The surface this binder covers is a patchwork of short helical stretches and loops, with charged, polar and nonpolar side chains side by side. It belongs to a CARD domain-containing protein from Hyloidea, and the binder is an 89-residue minibinder that lays two helices against it. All structures and binding effects here are computed, not measured.

Target sequence: MLSSLYLSVSGCASQEPAKREDQGAAAGDEKHFVDKHRTDLIQRVTLVAPILDDLLQMRLLPCEAYDTVRSINTNQEKMRALYDHVKSWGNKDKDKFLQSLRRHNSPLIRDLEEAKA

Starting binder: NRREIEYFLYQEYIKALFLLTNTAYQEYRSSVQNFRRFLAQASNPRERRRVRRIFRLTVRDILRDFRERYRRARRAYRQALREFRRAAQ

Predicted starting complex, target first:
């Protein structure tokens, strides 16, 4: 019931999970930014809730997974649980995750991008 | 009865506010922990200024996100209450 009132704001109750668009040839040596920085992002991302909202609306995260991750008490464990889903995503979906990271945790993402430039 | 349902809606709203507040508090605690750790690792004044800036902006963003979520929860509660009262007439 709490999640019902809360979900009426977020829209989770009415959402179907999206199909993933690819399992493409993301092979080889060049890791996606979110995979390359997995440890840093798990440890340093603080605003996780708005990212989960974005991923739910983009249908990258099913409602059950969204609720489960939202219920976790610490940011690090939220991010670890999220990465259990992200690790199987194709590069297009990982790009959407990165865009959400940039939107909601801009100071951190800028820091990570500048350090590697 | 109607009064019991209105009380239930209010209890759900208070529970949502508690969760929003706890989420923001945990974000703040995490940002302080990160700030302390990276400030200790900074080797020059430029890096220290960078770490302080990231912390300040992160805390600002936490507060902004909390206020927005609070407004959304309040609106949802008020709408649910209005809809129930209209249907109960």

Every change is made in the binder, on the running best, which at first is the starting design.

## Position 27, lysine

Q: What does changing glutamate 27 to lysine do?

A: The variant underperforms badly in silico. Glu27, on the binder's first helix, rests against target Thr46, whereas with lysine no reliable bound arrangement emerges. The reversed charge may be responsible, though the contact with an uncharged threonine does not show why.

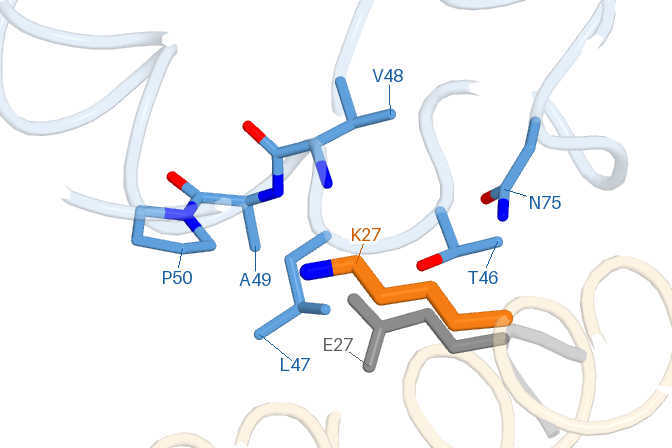
Glutamate 27 to lysine, overlaid on the earlier pose near target Thr46 and Leu47, with the old side chain gray, the new one orange and target residues blue. Each close-up shows one of several predicted models, with close polar atoms joined by dashes; only those that persist from model to model count as bonds in the text.

## Position 61, isoleucine

Q: How does aspartate 61 to isoleucine fare?

A: Predicted affinity is lower. Asp61, on the second helix, lies against target Leu47. A nonpolar side chain might seem a natural partner for leucine, yet the variant's placement on the target becomes uncertain, and the contacts offer no explanation.

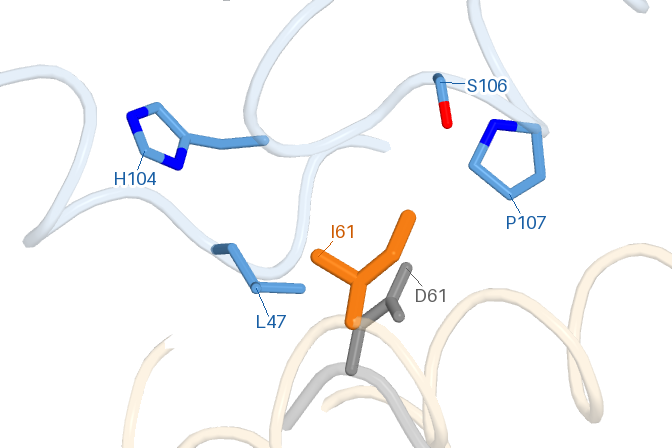
Aspartate 61 to isoleucine, with target Leu47, Ser106 and Pro107.

## Position 23, aspartate

Q: What follows from threonine 23 to aspartate?

A: This change is predicted to boost binding. Thr23, on the first helix, only grazes target Ala49. Aspartate sits against that alanine and forms a salt bridge with target Arg70, the likely source of the gain. Binder Glu12 also picks up hydrogen bonds to target Ser4, while a few packing contacts elsewhere are lost. The variant becomes the running best.

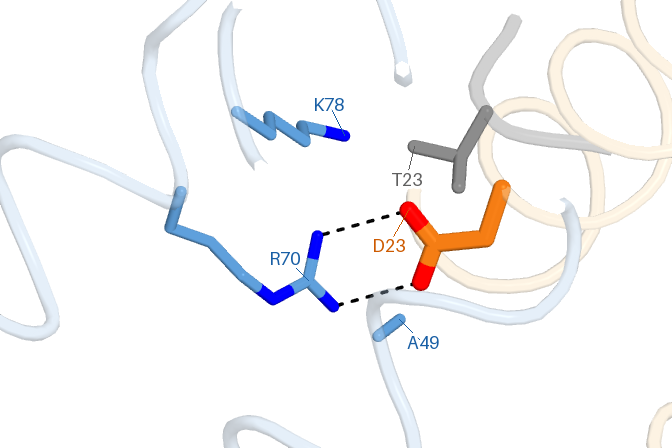
Threonine 23 to aspartate, with target Ala49 and Arg70.

## Position 23, methionine

Q: And if aspartate 23 goes to methionine?

A: Predicted affinity falls sharply. Methionine still touches target Ala49 but cannot pair with Arg70, and the hydrogen bonds from binder Glu12 to target Ser4 disappear. Since both threonine and methionine trail aspartate, the negative charge seems to be what counts. Asp23 stays.

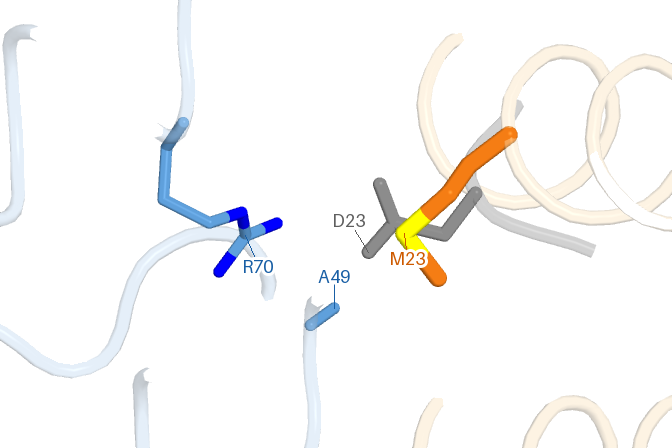
Aspartate 23 to methionine, with target Ala49 and Arg70.

## Position 38, valine

Q: What is the effect of phenylalanine 38 to valine?

A: It is expected to hurt. The ring of Phe38, on the first helix, lies against target Arg44, whose long side chain and flat charged tip suit an aromatic neighbor. Valine makes no lasting contact, probably because it is too short.

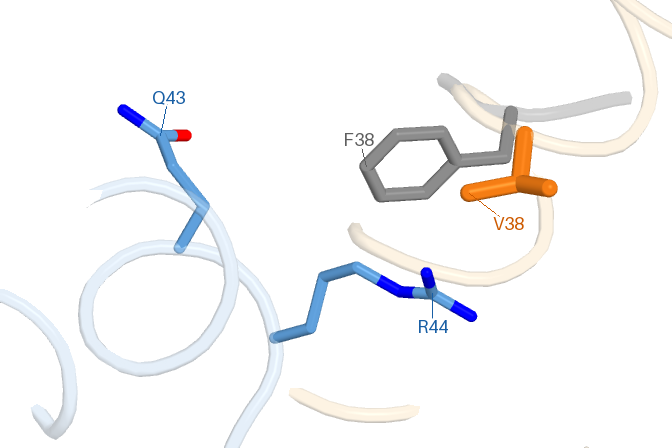
Phenylalanine 38 to valine, with target Gln43 and Arg44.

## Position 27, tyrosine

Q: How does glutamate 27 to tyrosine compare?

A: It underperforms the running best in silico. Tyrosine keeps glutamate's contacts with target Thr46 and Leu47 and adds a hydrogen bond to the Ala49 backbone. However, binder Asp23 loses its packing on Ala49, and binder Ser30 its packing on Thr46. The ring may crowd its neighbors, and like lysine it gives up the negative charge.

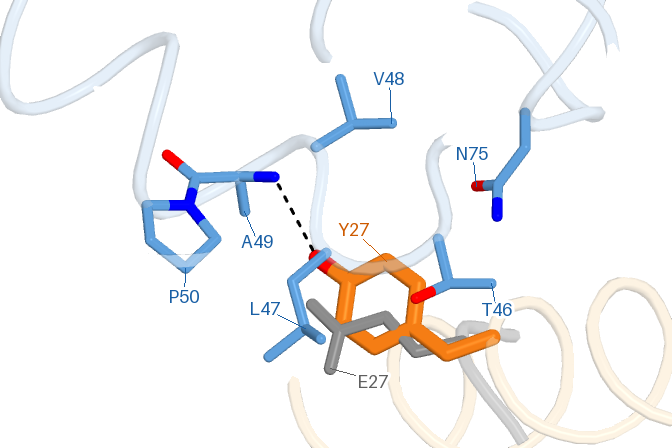
Glutamate 27 to tyrosine, with target Thr46, Leu47 and Ala49.

## Position 69, leucine

Q: What happens with arginine 69 to leucine?

A: This is predicted to diminish binding greatly. Arg69, on the second helix, leans on target Pro50 and forms a salt bridge with Asp53, although it also sits near the target's positive Arg70. Leucine removes both the attraction and the repulsion, and no dependable complex is found, suggesting that the attraction matters more.

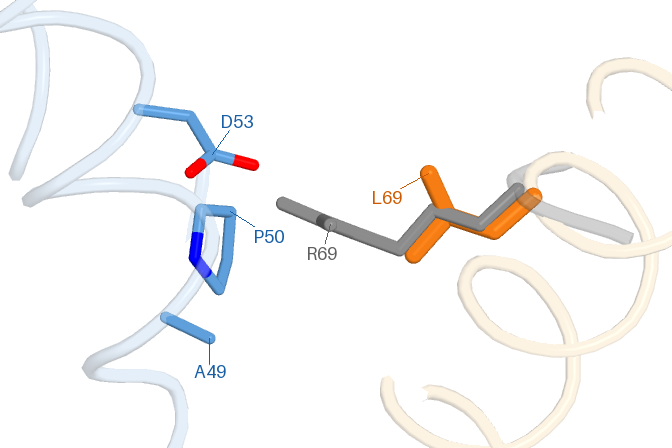
Arginine 69 to leucine, overlaid on the earlier pose, with target Ala49, Pro50 and Asp53.

## Position 69, alanine

Q: What about arginine 69 to alanine?

A: Predicted affinity is much lower, and the binder again lacks a well-defined position. Alanine is small and unlikely to clash, so the loss of arginine's contacts with target Pro50 and Asp53 is a likelier cause than crowding.

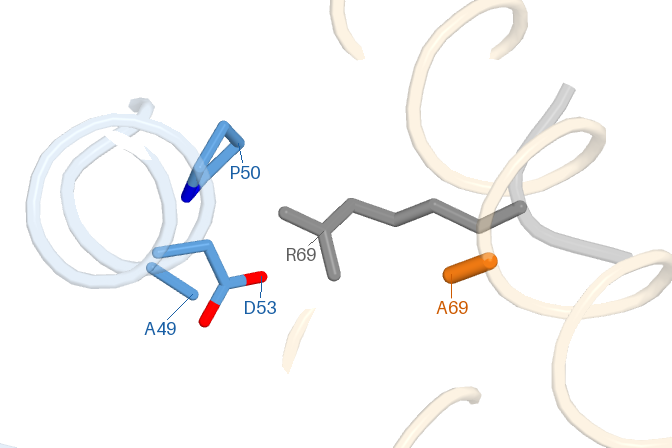
Arginine 69 to alanine, with target Ala49, Pro50 and Asp53.

## Position 69, phenylalanine

Q: Where does arginine 69 to phenylalanine lead?

A: It too underperforms by a wide margin in silico, with no trustworthy pose. A ring could in principle cover target Pro50, but it offers Asp53 no charge. Small, medium and large nonpolar replacements all fare poorly, which points to the salt bridge. Arg69 is retained.

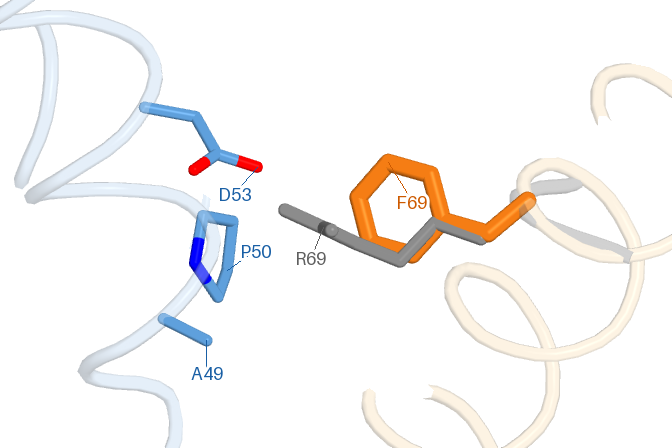
Arginine 69 to phenylalanine, overlaid on the earlier pose, with target Ala49, Pro50 and Asp53.

## Position 22, glycine

Q: What comes of asparagine 22 to glycine?

A: Predicted affinity is essentially unchanged. Neither residue at this first-helix position holds a contact with the target. Binder Gln26 gains a hydrogen bond to the backbone of target Asn73, while binder Asp65 parts from target Leu47. The change is not kept.

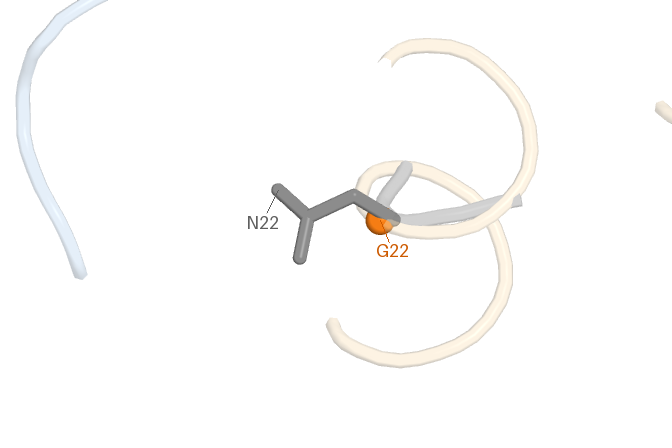
Asparagine 22 to glycine, with no target residue near enough to be drawn.

## Position 72, tyrosine

Q: What does arginine 72 to tyrosine bring?

A: The variant performs about level with the running best in silico. Arg72, on the second helix, has no persistent partner, while tyrosine reaches target Val9. That extra nonpolar contact apparently adds little, and the running best keeps its arginine.

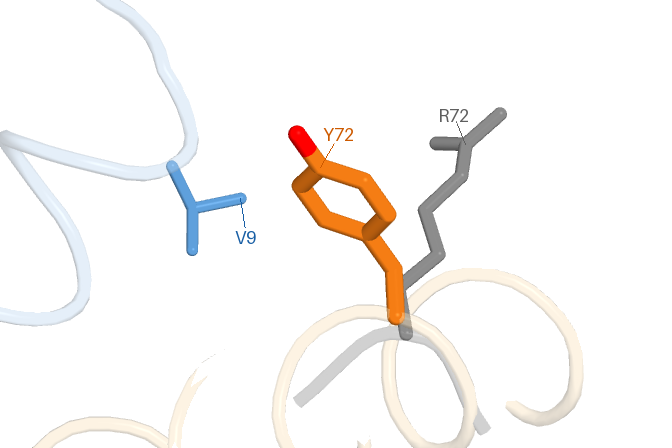
Arginine 72 to tyrosine, with target Val9.

## Position 26, glutamate

Q: How does glutamine 26 to glutamate turn out?

A: It outperforms the running best in silico and takes its place. Gln26, on the first helix, merely brushes target Asn73 and Asn75. Glutamate settles against Thr74 and Asn75 and hydrogen bonds to the Asn75 backbone. Carboxylates are good acceptors for backbone NH groups, which may explain the gain. Binder Ser30 also trades its contact with target Thr46 for a hydrogen bond to Asn75.

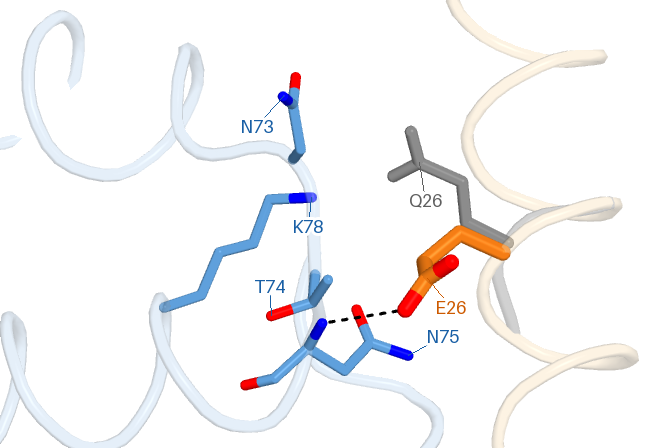
Glutamine 26 to glutamate, with target Asn73, Thr74 and Asn75.

## Position 50, tyrosine

Q: What is the result of arginine 50 to tyrosine?

A: The change is expected to hurt severely. Arg50, on the second helix, packs and forms a salt bridge with target Asp111, despite the like charge of target Arg44 nearby. With tyrosine, the binder cannot be placed with any certainty. As at position 69, losing the charge pair is the probable cause.

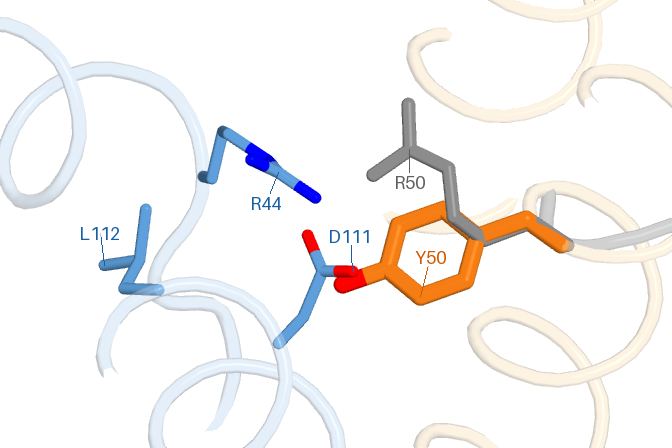
Arginine 50 to tyrosine, overlaid on the earlier pose, with target Arg44 and Asp111.

## Position 57, valine

Q: What does leucine 57 to valine do?

A: Predicted affinity drops steeply. Both side chains touch target Pro107 from the second helix, but binder Ser30 loses its hydrogen bond to target Asn75, and binder Asp65 its contact with target Leu47. Valine is shorter and less suited to helices, so it may shift the binder, though the contacts only partly explain so large an effect.

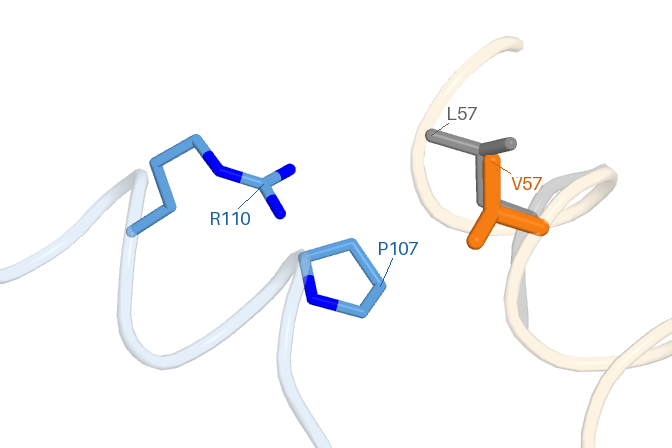
Leucine 57 to valine, with target Pro107 and Arg110.

## Position 19, isoleucine

Q: How does leucine 19 to isoleucine fare?

A: It is expected to help, and it is carried forward. Leu19, on the first helix, lies against target Arg70. Isoleucine instead meets Leu2, Ser3 and Tyr6 near the target's N terminus. The two side chains are the same size but branch differently, so the gain plausibly comes from shape and more nonpolar partners.

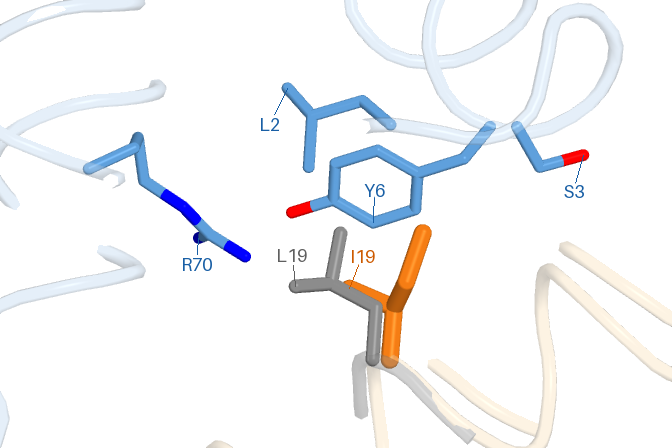
Leucine 19 to isoleucine, with target Leu2, Ser3, Tyr6 and Arg70.

## Position 30, tryptophan

Q: What follows from serine 30 to tryptophan?

A: This is predicted to diminish binding. Ser30, on the first helix, hydrogen bonds to target Asn75. Tryptophan spreads over Gln43, Thr46, Asn75 and Gln76 and hydrogen bonds to the backbone of Gln43 and Val45. Yet serine's bond is gone, and binder Glu26 no longer packs against Asn75. The bulky ring seems to disturb a polar arrangement worth more than its added contacts, so Ser30 stays.

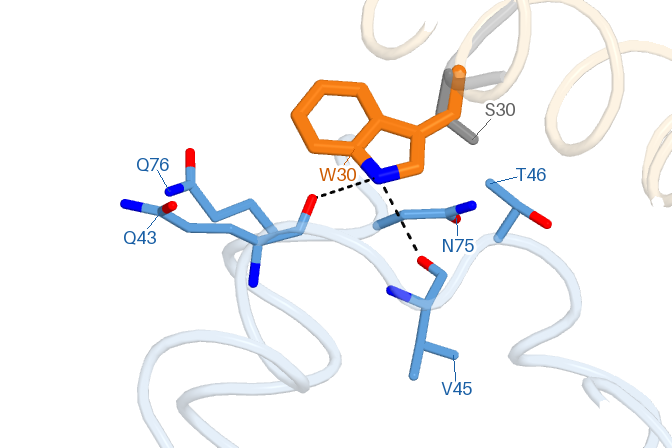
Serine 30 to tryptophan, with target Gln43, Val45, Thr46, Asn75 and Gln76.

## The resulting design

The best design overall combines threonine 23 to aspartate, glutamine 26 to glutamate and leucine 19 to isoleucine. It far outperforms the starting design in silico, and its interface is modelled with confidence.

Final binder: NRREIEYFLYQEYIKALFILTNDAYEEYRSSVQNFRRFLAQASNPRERRRVRRIFRLTVRDILRDFRERYRRARRAYRQALREFRRAAQ

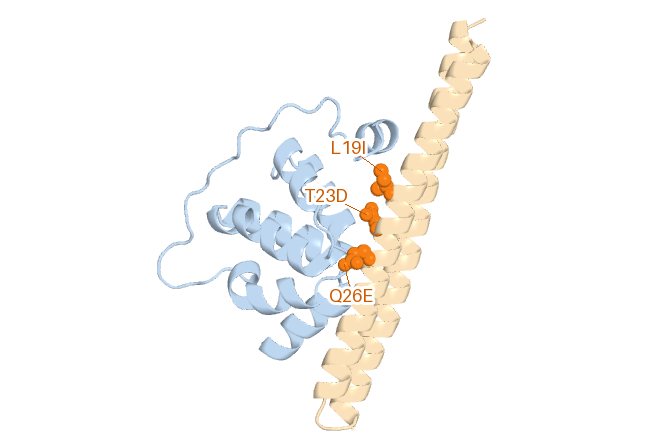
The whole final complex, with the target pale blue, the binder pale orange and the side chains that differ from the start as orange spheres.

## What this target wants

The predictions favor matched charges: arginines at binder positions 50 and 69 for target Asp111 and Asp53, and aspartate at 23 for target Arg70. They also favor glutamate at 26 and a small serine at 30 around target Asn75, with glutamate at 27 beside target Thr46 and Leu47. Aspartate is preferred to isoleucine at 61, for unclear reasons.

Nonpolar contacts appear to depend on shape and reach: isoleucine at 19 for target Leu2 and Tyr6, phenylalanine at 38 for target Arg44, and leucine at 57 for target Pro107. Binder Glu12 and Asn34 add modelled hydrogen bonds but are untested, while the changes tried at 22 and 72 make little difference.

The predictions argue against removing the salt bridges, reversing the charge at 27, shortening 38 or 57, and placing large rings at 27 or 30, even when those rings make new contacts.